# A minibinder against a DUF561 domain-containing protein

The target was a DUF561 domain-containing protein from the Cyanobacteriota/Melainabacteria group.

Target sequence: MNKVEFLKKSLREKKCVKVIAGISNFDTEKVRMIVTAAEHGGASAVDVAAREDIIKLAQETTNLPVFVSSIKPEELKMAADSGADVLEIGNFDALYRDGLRITAQEVLEITRKTIELVGNDTMLSVTVPGHIDVSEQVKLALELEALGVDLIQTEGAAITNATSAGARGLLETAQVSIANTVELVRNINIPVMTASGITEITAPLAIAAGASAVGIGSCVNKLNSTFEMTIAVKSIVESVNKLNVSSEQEILA

Starting binder sequence: VLLFSELSPDLQAKALALKKEVKEKGLTLKRTLRKIEKLYIENNLYIDQLMAVAREVLGLSDSFSVKQLQKMVQKVMASDEADN

Backbone model:
């Protein structure tokens, strides 16, 4: 099964787990660790920064589908030419840190420019900004779907600080992205990937909300060893698979 | 669940040697997990192989989960103390 078909199968089964190295992560040793742990832990895909050496490193290290993330159409063109399996328009954290708020129209314009440069042969995923009103998010997602986008990724609030320890605090960090997932899946037909605040506790909640996939970042990529990363990835994969095993068995019977 | 008996003979031998060392020398849990980590790195293990090795070395049942291993590793290997 080729990488794109493997990815599409994981999305249809609502058990896709994507491990995110980070849009600004250019540390080749750290990227190698994260990508290795993603595969060894049983994840469905990796997501790496849009730089040729980073993309090549990921492709040499894993057989998993490789997402390449950027907000610059020229970088996404380079990524497609480098053989990326999926182009990701996002994330927008750097803009938010600079006090900027990307609009739905700006996301749409970046998407149109990317399609113009790359064509339609590479899968395209687009992050819908979490800070805009939910009705605007739905409208944007419908417009992106009409453009031929293959996957929508949610994001949470630009700055979310847990006020409680444990599961309560974890839910505080994920709640916006999970809630946005509910609204998006009710209105579009393409898969939704829930990201921001995703752990082994919140991942099954995102899937229950209707997500086809989860994107996991800091709970993995901030760990100090591939050993710890691999264990963390598997913990999340198991949390998603546990939810879906009963449903799959019922459908097949 | 990948069973220990389904691992390669070489990996089984390495894990059984470590299990014997743990018992004979009374290795601490921290030291044991460091040695399991070494087997993981040196043999490029996938998680199901790692879990089979860990269960065997630690004398744990097939019900011992990756989440339980994660918690164990977090508590034990985050120590500031030097490993002996």
């Amino acid at each position: 099964m080729n990488k794109v078909e493997f990815l599409k199968k994981s999305l249809r089964e609502k058990k896709c787990v994507k491990v995110i190295a980070g849009i600004s992560n250019f540390d080749t040793e750290k990227v190698r660790m994260i990508v290795t742990a993603a595969e060894h832990g049983g994840a469905s895909a990796v997501d790496v920064a849009a730089r040729e050496d980073i993309i090549k490193l990921a492709q040499e290290t894993t057989n998993l589908p490789v997402f390449v993330s950027s907000i610059k159409p020229e970088e996404l063109k380079m990524a497609a030419d480098s053989g990326a399996d999926v182009l990701e328009i996002g994330n927008f954290d750097a803009l938010y840190r600079d006090g900027l708020r990307i609009t739905a129209q700006e996301v749409l314009e970046i998407t149109r420019k990317t399609i113009e440069l790359v064509g339609n042969d590479t899968m395209l995923s687009v992050t819908v900004p979490g800070h805009i009103d939910v009705s605007e998010q739905v409208k944007l997602a419908l417009e992106l779907e009409a453009l031929g986008v293959d996957l929508i990724q949610t994001e949470g609030a630009a700055i979310t600080n847990a006020t409680s320890a444990g599961a309560r605090g974890l839910l505080e960090t994920a709640q916006v992205s999970i809630a946005n997932t509910v609204e998006l899946v009710r209105n579009i037909n393409i898969p939704v990937m829930t990201a921001s605040g995703i752990t082994e506790i919140t991942a099954p909640l995102a899937i229950a909300a209707g997500a086809s996939a989860v994107g996991i970042g800091s709970c993995v990529n901030k760990l100090n060893s591939t050993f710890e990363m691999t264990i963390a990835v598997k913990s999340i994969v198991e949390s998603v698979n546990k939810l879906n095993v009963s449903s799959e068995q019922e459908i097949l019977a | 669940v990948l069973l220990f008996s389904e691992l390669s003979p070489d990996l089984q031998a390495k894990a059984l040697a470590l299990k014997k060392e743990v018992k004979e020398k009374g290795l601490t849990l921290k030291r044991t997990l460091r040695k399991i980590e070494k087997l993981y790195i040196e043999n490029n293990l996938y998680i199901d192989q790692l879990m089979a090795v860990a269960r065997e070395v630690l004398g744990l049942s097939d019900s011992f989960s990756v989440k339980q291993l994660q918690k164990m590793v977090q508590k034990v290997m985050a120590s500031d103390e030097a490993d002996n």

All structures here were modeled, so every effect on binding is a prediction rather than a measurement.

## Binder helix 2 and the target's F227

The first trial made the swap E37W in the binder's helix 2, and the variant was predicted to be a far weaker binder than the starting design. E37 had rested against the target's F227, whereas with tryptophan the binder could not be placed reliably on the target. Glutamate can meet an aromatic ring through its methylene groups while keeping its charge in water, a dual role that tryptophan probably could not fill.

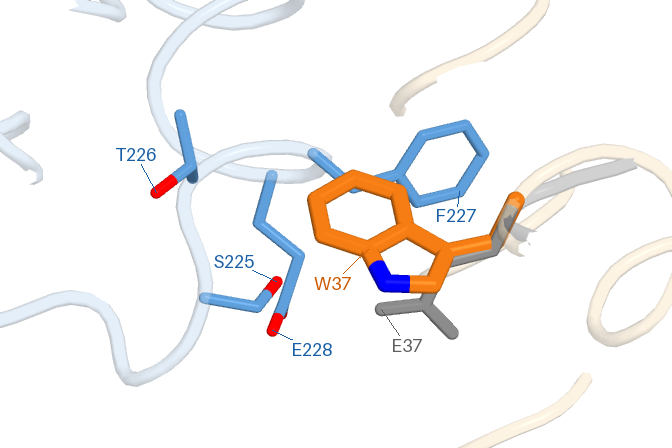
E37W overlaid on the earlier pose, with the old side chain gray, the new one orange and target residues S225, T226, F227 and E228 blue. Dashes in these pictures mark polar contacts in a single prediction; only those that persist from model to model count as bonds in the text.

Adding I36W, one position earlier in the helix, was expected to make binding much weaker. I36 had also leaned on the target's F227, and the variant had no dependable binding mode. The large indole may not have fitted a space that suited isoleucine, and the starting design stayed ahead.

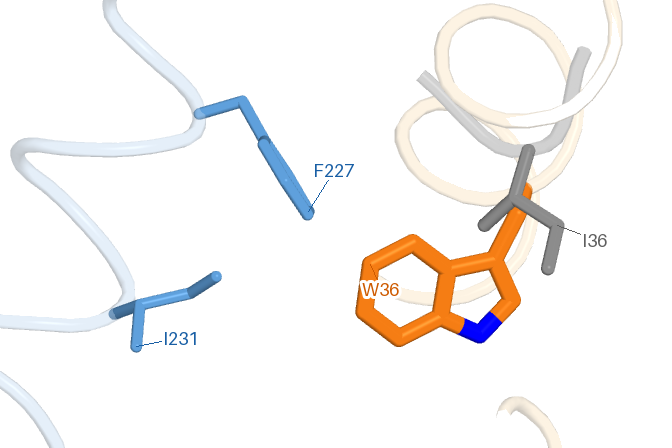
I36W beside target residues F227 and I231.

The computed outcome of L33M, also in helix 2, was a gain in binding. L33 had only grazed the target's F227, but M33 settled against it. Methionine is longer and more flexible than leucine, and its sulfur interacts well with aromatic rings, which plausibly let it close the gap. This variant became the best design so far.

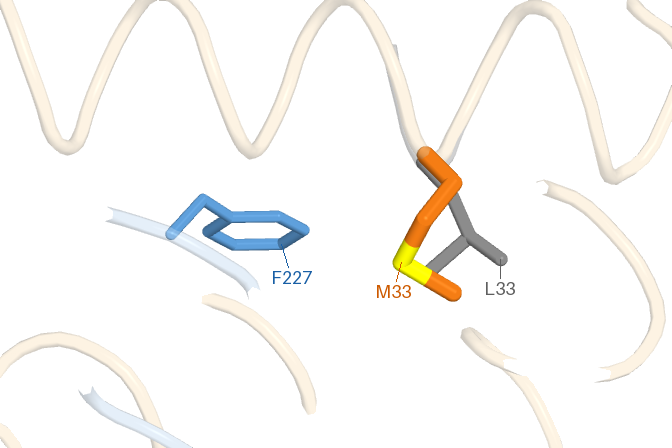
L33M beside target residue F227.

## Helix 3, the preceding loop and the flanking helices

With L50M in helix 3, modeled binding came out far weaker than for the best design so far. L50 had touched both F227 and I231 of the target, and no trustworthy complex emerged after the swap. This nonpolar spot seemed to need the branched shape of leucine, although the same exchange had helped at binder position 33.

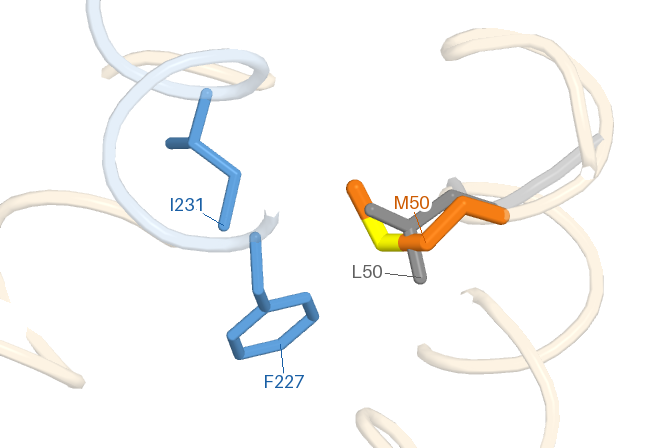
L50M overlaid on the earlier pose, with target residues F227 and I231.

Taken on its own, E37Y in helix 2 appeared to disfavor binding strongly in the prediction. Glutamate had lain against the target's F227, but tyrosine left the binder's placement uncertain. As with tryptophan, offering F227 an aromatic partner apparently did not make up for removing a flexible, charged side chain.

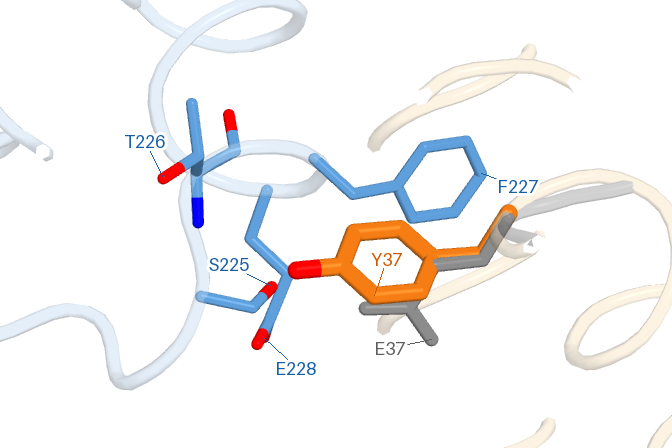
E37Y overlaid on the earlier pose, with target residues S225 to E228.

The swap Y46L, in the loop between helices 2 and 3, sharply lowered predicted affinity. Y46 had lain across the target's E39 and H40 and hydrogen-bonded to E39, while the leucine variant found no convincing fit. Leucine has neither a flat ring nor a hydroxyl, and either absence could have mattered.

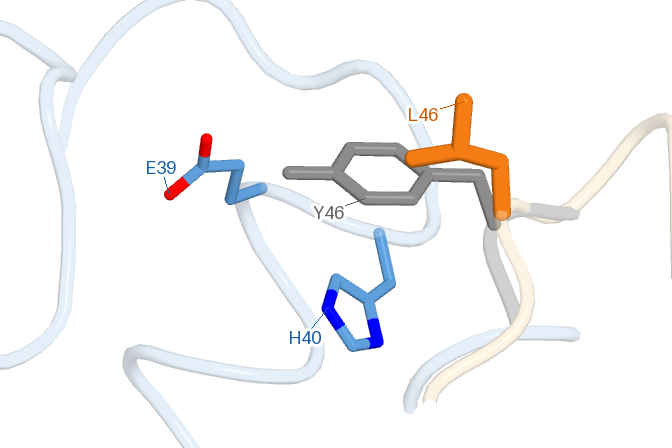
Y46L overlaid on the earlier pose, with target residues E39 and H40.

Against the best design so far, the L69F variant in helix 4 was predicted to be the stronger binder. L69 had reached only the target's I231, whereas F69 spanned I231 and F227. The binder's L50 and V66 both lost touch with I231, but a ring bridging two nonpolar side chains seemed to outweigh that cost. L69F was carried forward with L33M.

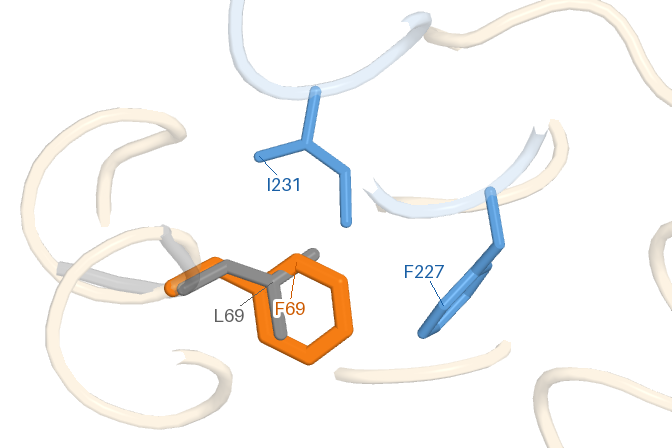
L69F beside target residues F227 and I231.

Adding E37L to helix 2 was expected to weaken binding greatly. The glutamate's contact with the target's F227 gave way to a complex too uncertain to interpret. Leucine is much smaller than the aromatic residues tried here, so lost charge or polarity looked a likelier cause than bulk alone.

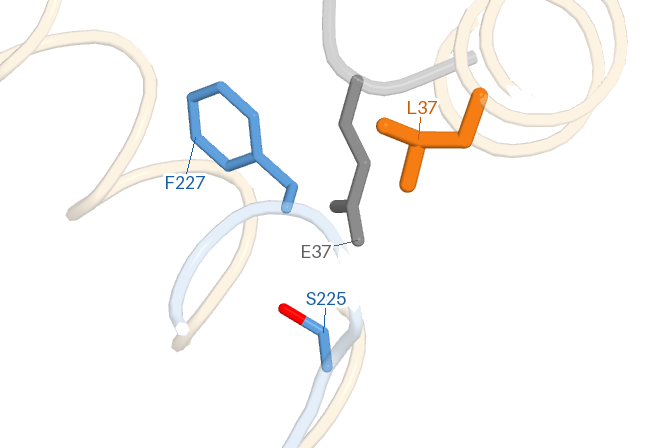
E37L beside target residues S225 and F227.

## Helix 4 and the margins of the interface

The predicted outcome of V76A in helix 4 was no real change in binding. Neither valine nor alanine kept a consistent contact with the target, which probably explained why trimming the side chain mattered so little. The swap was not kept.

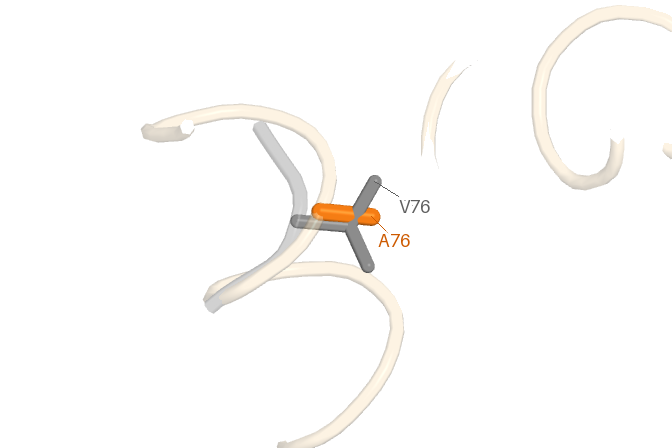
V76A, with no target residue near enough to be drawn.

With V66Y, earlier in helix 4, computed binding came out far weaker than for the best design so far. V66 had sat against K234, S235 and E238 on a target helix, and the tyrosine variant had no well-defined position on the target. A large ring may have crowded a close approach between the two helices.

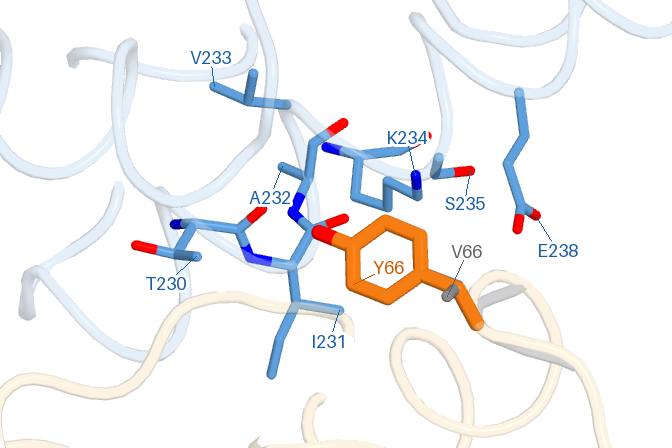
V66Y overlaid on the earlier pose, with target residues including I231, K234, S235 and E238.

Taken alone, the loop swap Y46Q appeared to disfavor modeled binding heavily. No reliable arrangement replaced the tyrosine's contacts with the target's E39 and H40. Glutamine can donate a hydrogen bond, so polarity without the reach and flat surface of the ring seemed insufficient.

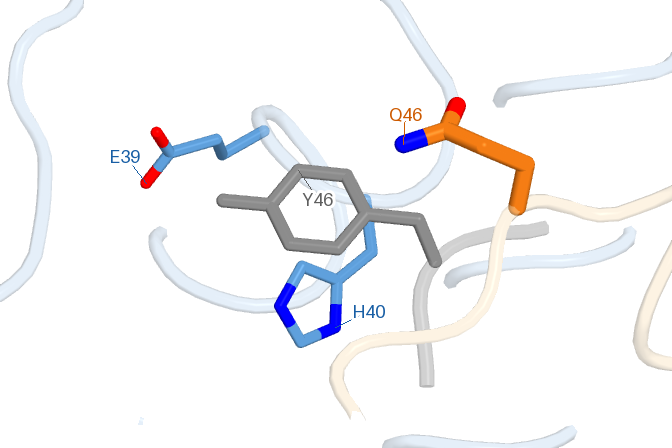
Y46Q beside target residues E39 and H40.

In the next trial, I41N in helix 2 raised predicted affinity. Neither residue made lasting contact with the target, although the binder's L50 regained its contact with the target's I231. The effect was presumably indirect, since contacts at position 41 did not explain it. I41N joined L33M and L69F in the best design so far.

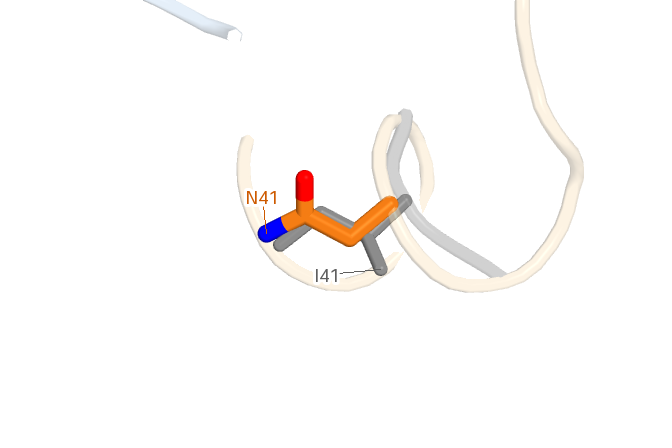
I41N, with no target residue near enough to be drawn.

Compared with that design, the E37V variant in helix 2 was predicted to bind far more weakly. Where glutamate had met the target's F227, valine yielded no credible complex. Small and large replacements had now fared alike, pointing again to glutamate's charge or polarity, though E37 showed no salt bridge or hydrogen bond to the target that would confirm this.

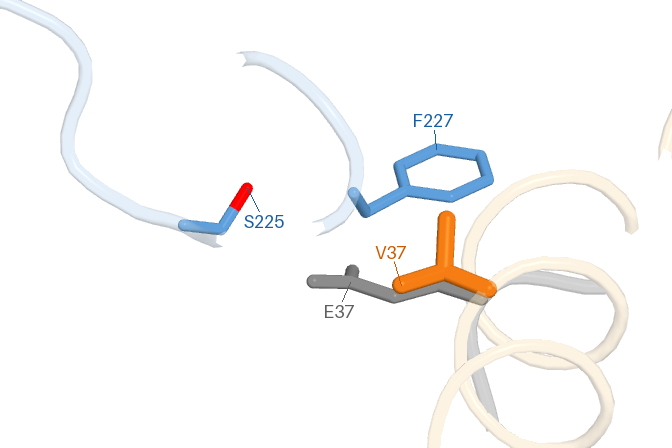
E37V overlaid on the earlier pose, with target residues S225 and F227.

## Hydrogen bonds and charged neighbors

Adding Q70E to helix 4 was expected to leave binding about the same. Like glutamine, glutamate lay against the target's I231 and hydrogen-bonded to S235. The two are similar in shape and both can accept a bond from serine, which probably made them interchangeable. Q70 was retained.

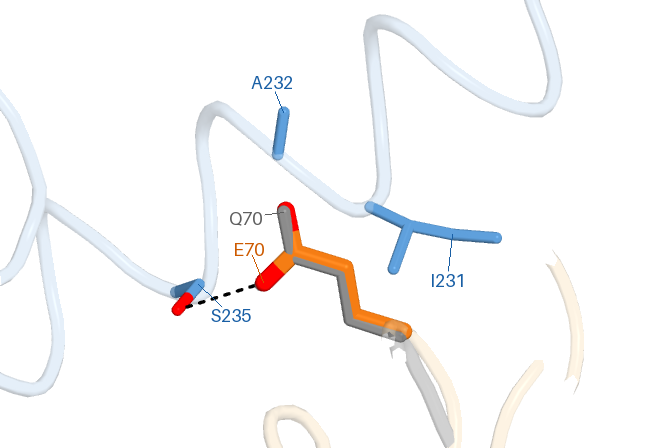
Q70E beside target residues I231, A232 and S235.

The computed outcome of Y46D in the loop was a large loss of binding. Aspartate gave up the hydrogen bond and packing with the target's E39 and merely brushed H40. A new hydrogen bond from the binder's Y40 to the target's H40 did not compensate. Repulsion from E39 may have contributed, but losing the phenol group was common to all three swaps here.

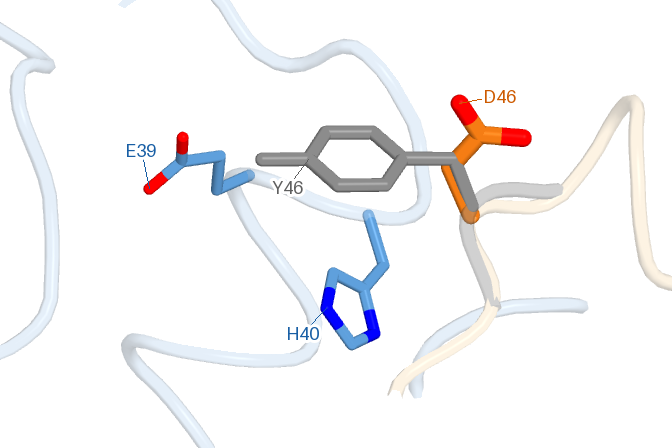
Y46D beside target residues E39 and H40.

With V66F in helix 4, predicted binding came out weaker than for the best design so far. F66 still met the target's K234 and S235 and exchanged E238 for I231. Elsewhere, the binder's I36 parted from F227, its I47 parted from I231, and its D48 lost a salt bridge to K234. As suspected for tyrosine, the ring seemed to wedge the partners out of their fit.

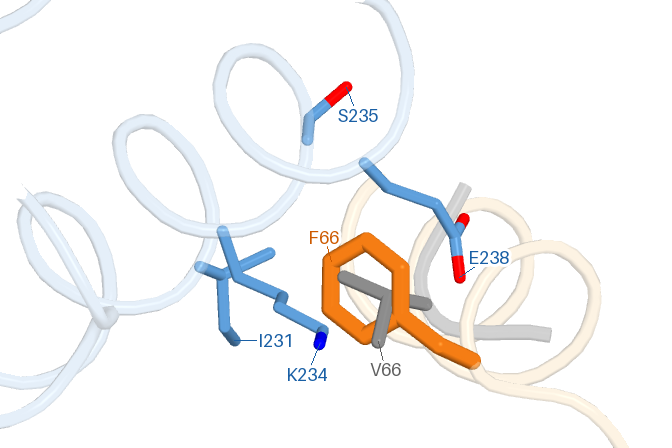
V66F beside target residues I231, K234, S235 and E238.

The swap Y40W in helix 2 greatly lowered modeled affinity. Y40 had covered the target's T226, F227 and T230 and hydrogen-bonded to T230, whereas the variant could not be positioned with any certainty. Tryptophan is wider and lacks the hydroxyl, so it probably preserved neither the fit nor the bond.

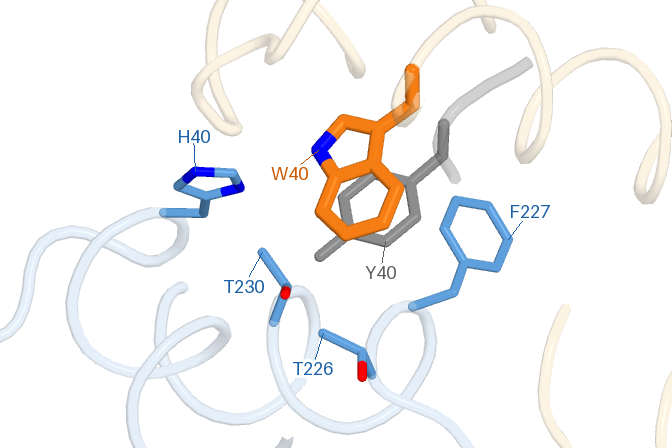
Y40W beside target residues H40, T226, F227 and T230.

## The interface as a whole

The best design overall carried L33M, I41N and L69F. It was predicted to bind far better than the starting design, and its interface was modeled with confidence.

Final binder sequence: VLLFSELSPDLQAKALALKKEVKEKGLTLKRTMRKIEKLYNENNLYIDQLMAVAREVLGLSDSFSVKQFQKMVQKVMASDEADN

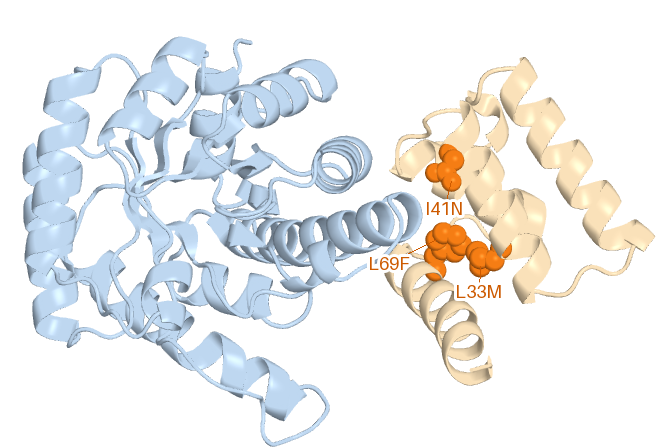
The final complex, with the target pale blue, the binder pale orange and the side chains that differ from the start as orange spheres.

The predictions favored a binder that closely surrounded the target's F227 and I231. Binder residues M33, I36, E37, Y40 and V73 met F227, while L50 and F69 bridged it to I231. Flexible methionine suited position 33 and an aromatic ring suited 69, but branched aliphatic side chains were preferred at 36 and 50.

Around that core, the models favored tyrosines at binder positions 40 and 46, hydrogen-bonded to the target's T230 and E39 respectively. They also favored glutamate at 37, compact valine at 66, either glutamine or glutamate at 70, and asparagine at 41, away from the contact surface. The backbone bonds from binder L45 and I47 to target H40, the broad packing of I47, and the salt bridge from binder D48 to target K234 completed the interface, though no swap tested those positions.

The changes to avoid, according to the predictions, were large rings at binder positions 36 and 66, nonpolar or aromatic residues at 37, tryptophan at 40, methionine at 50, and leucine, glutamine or aspartate in place of Y46.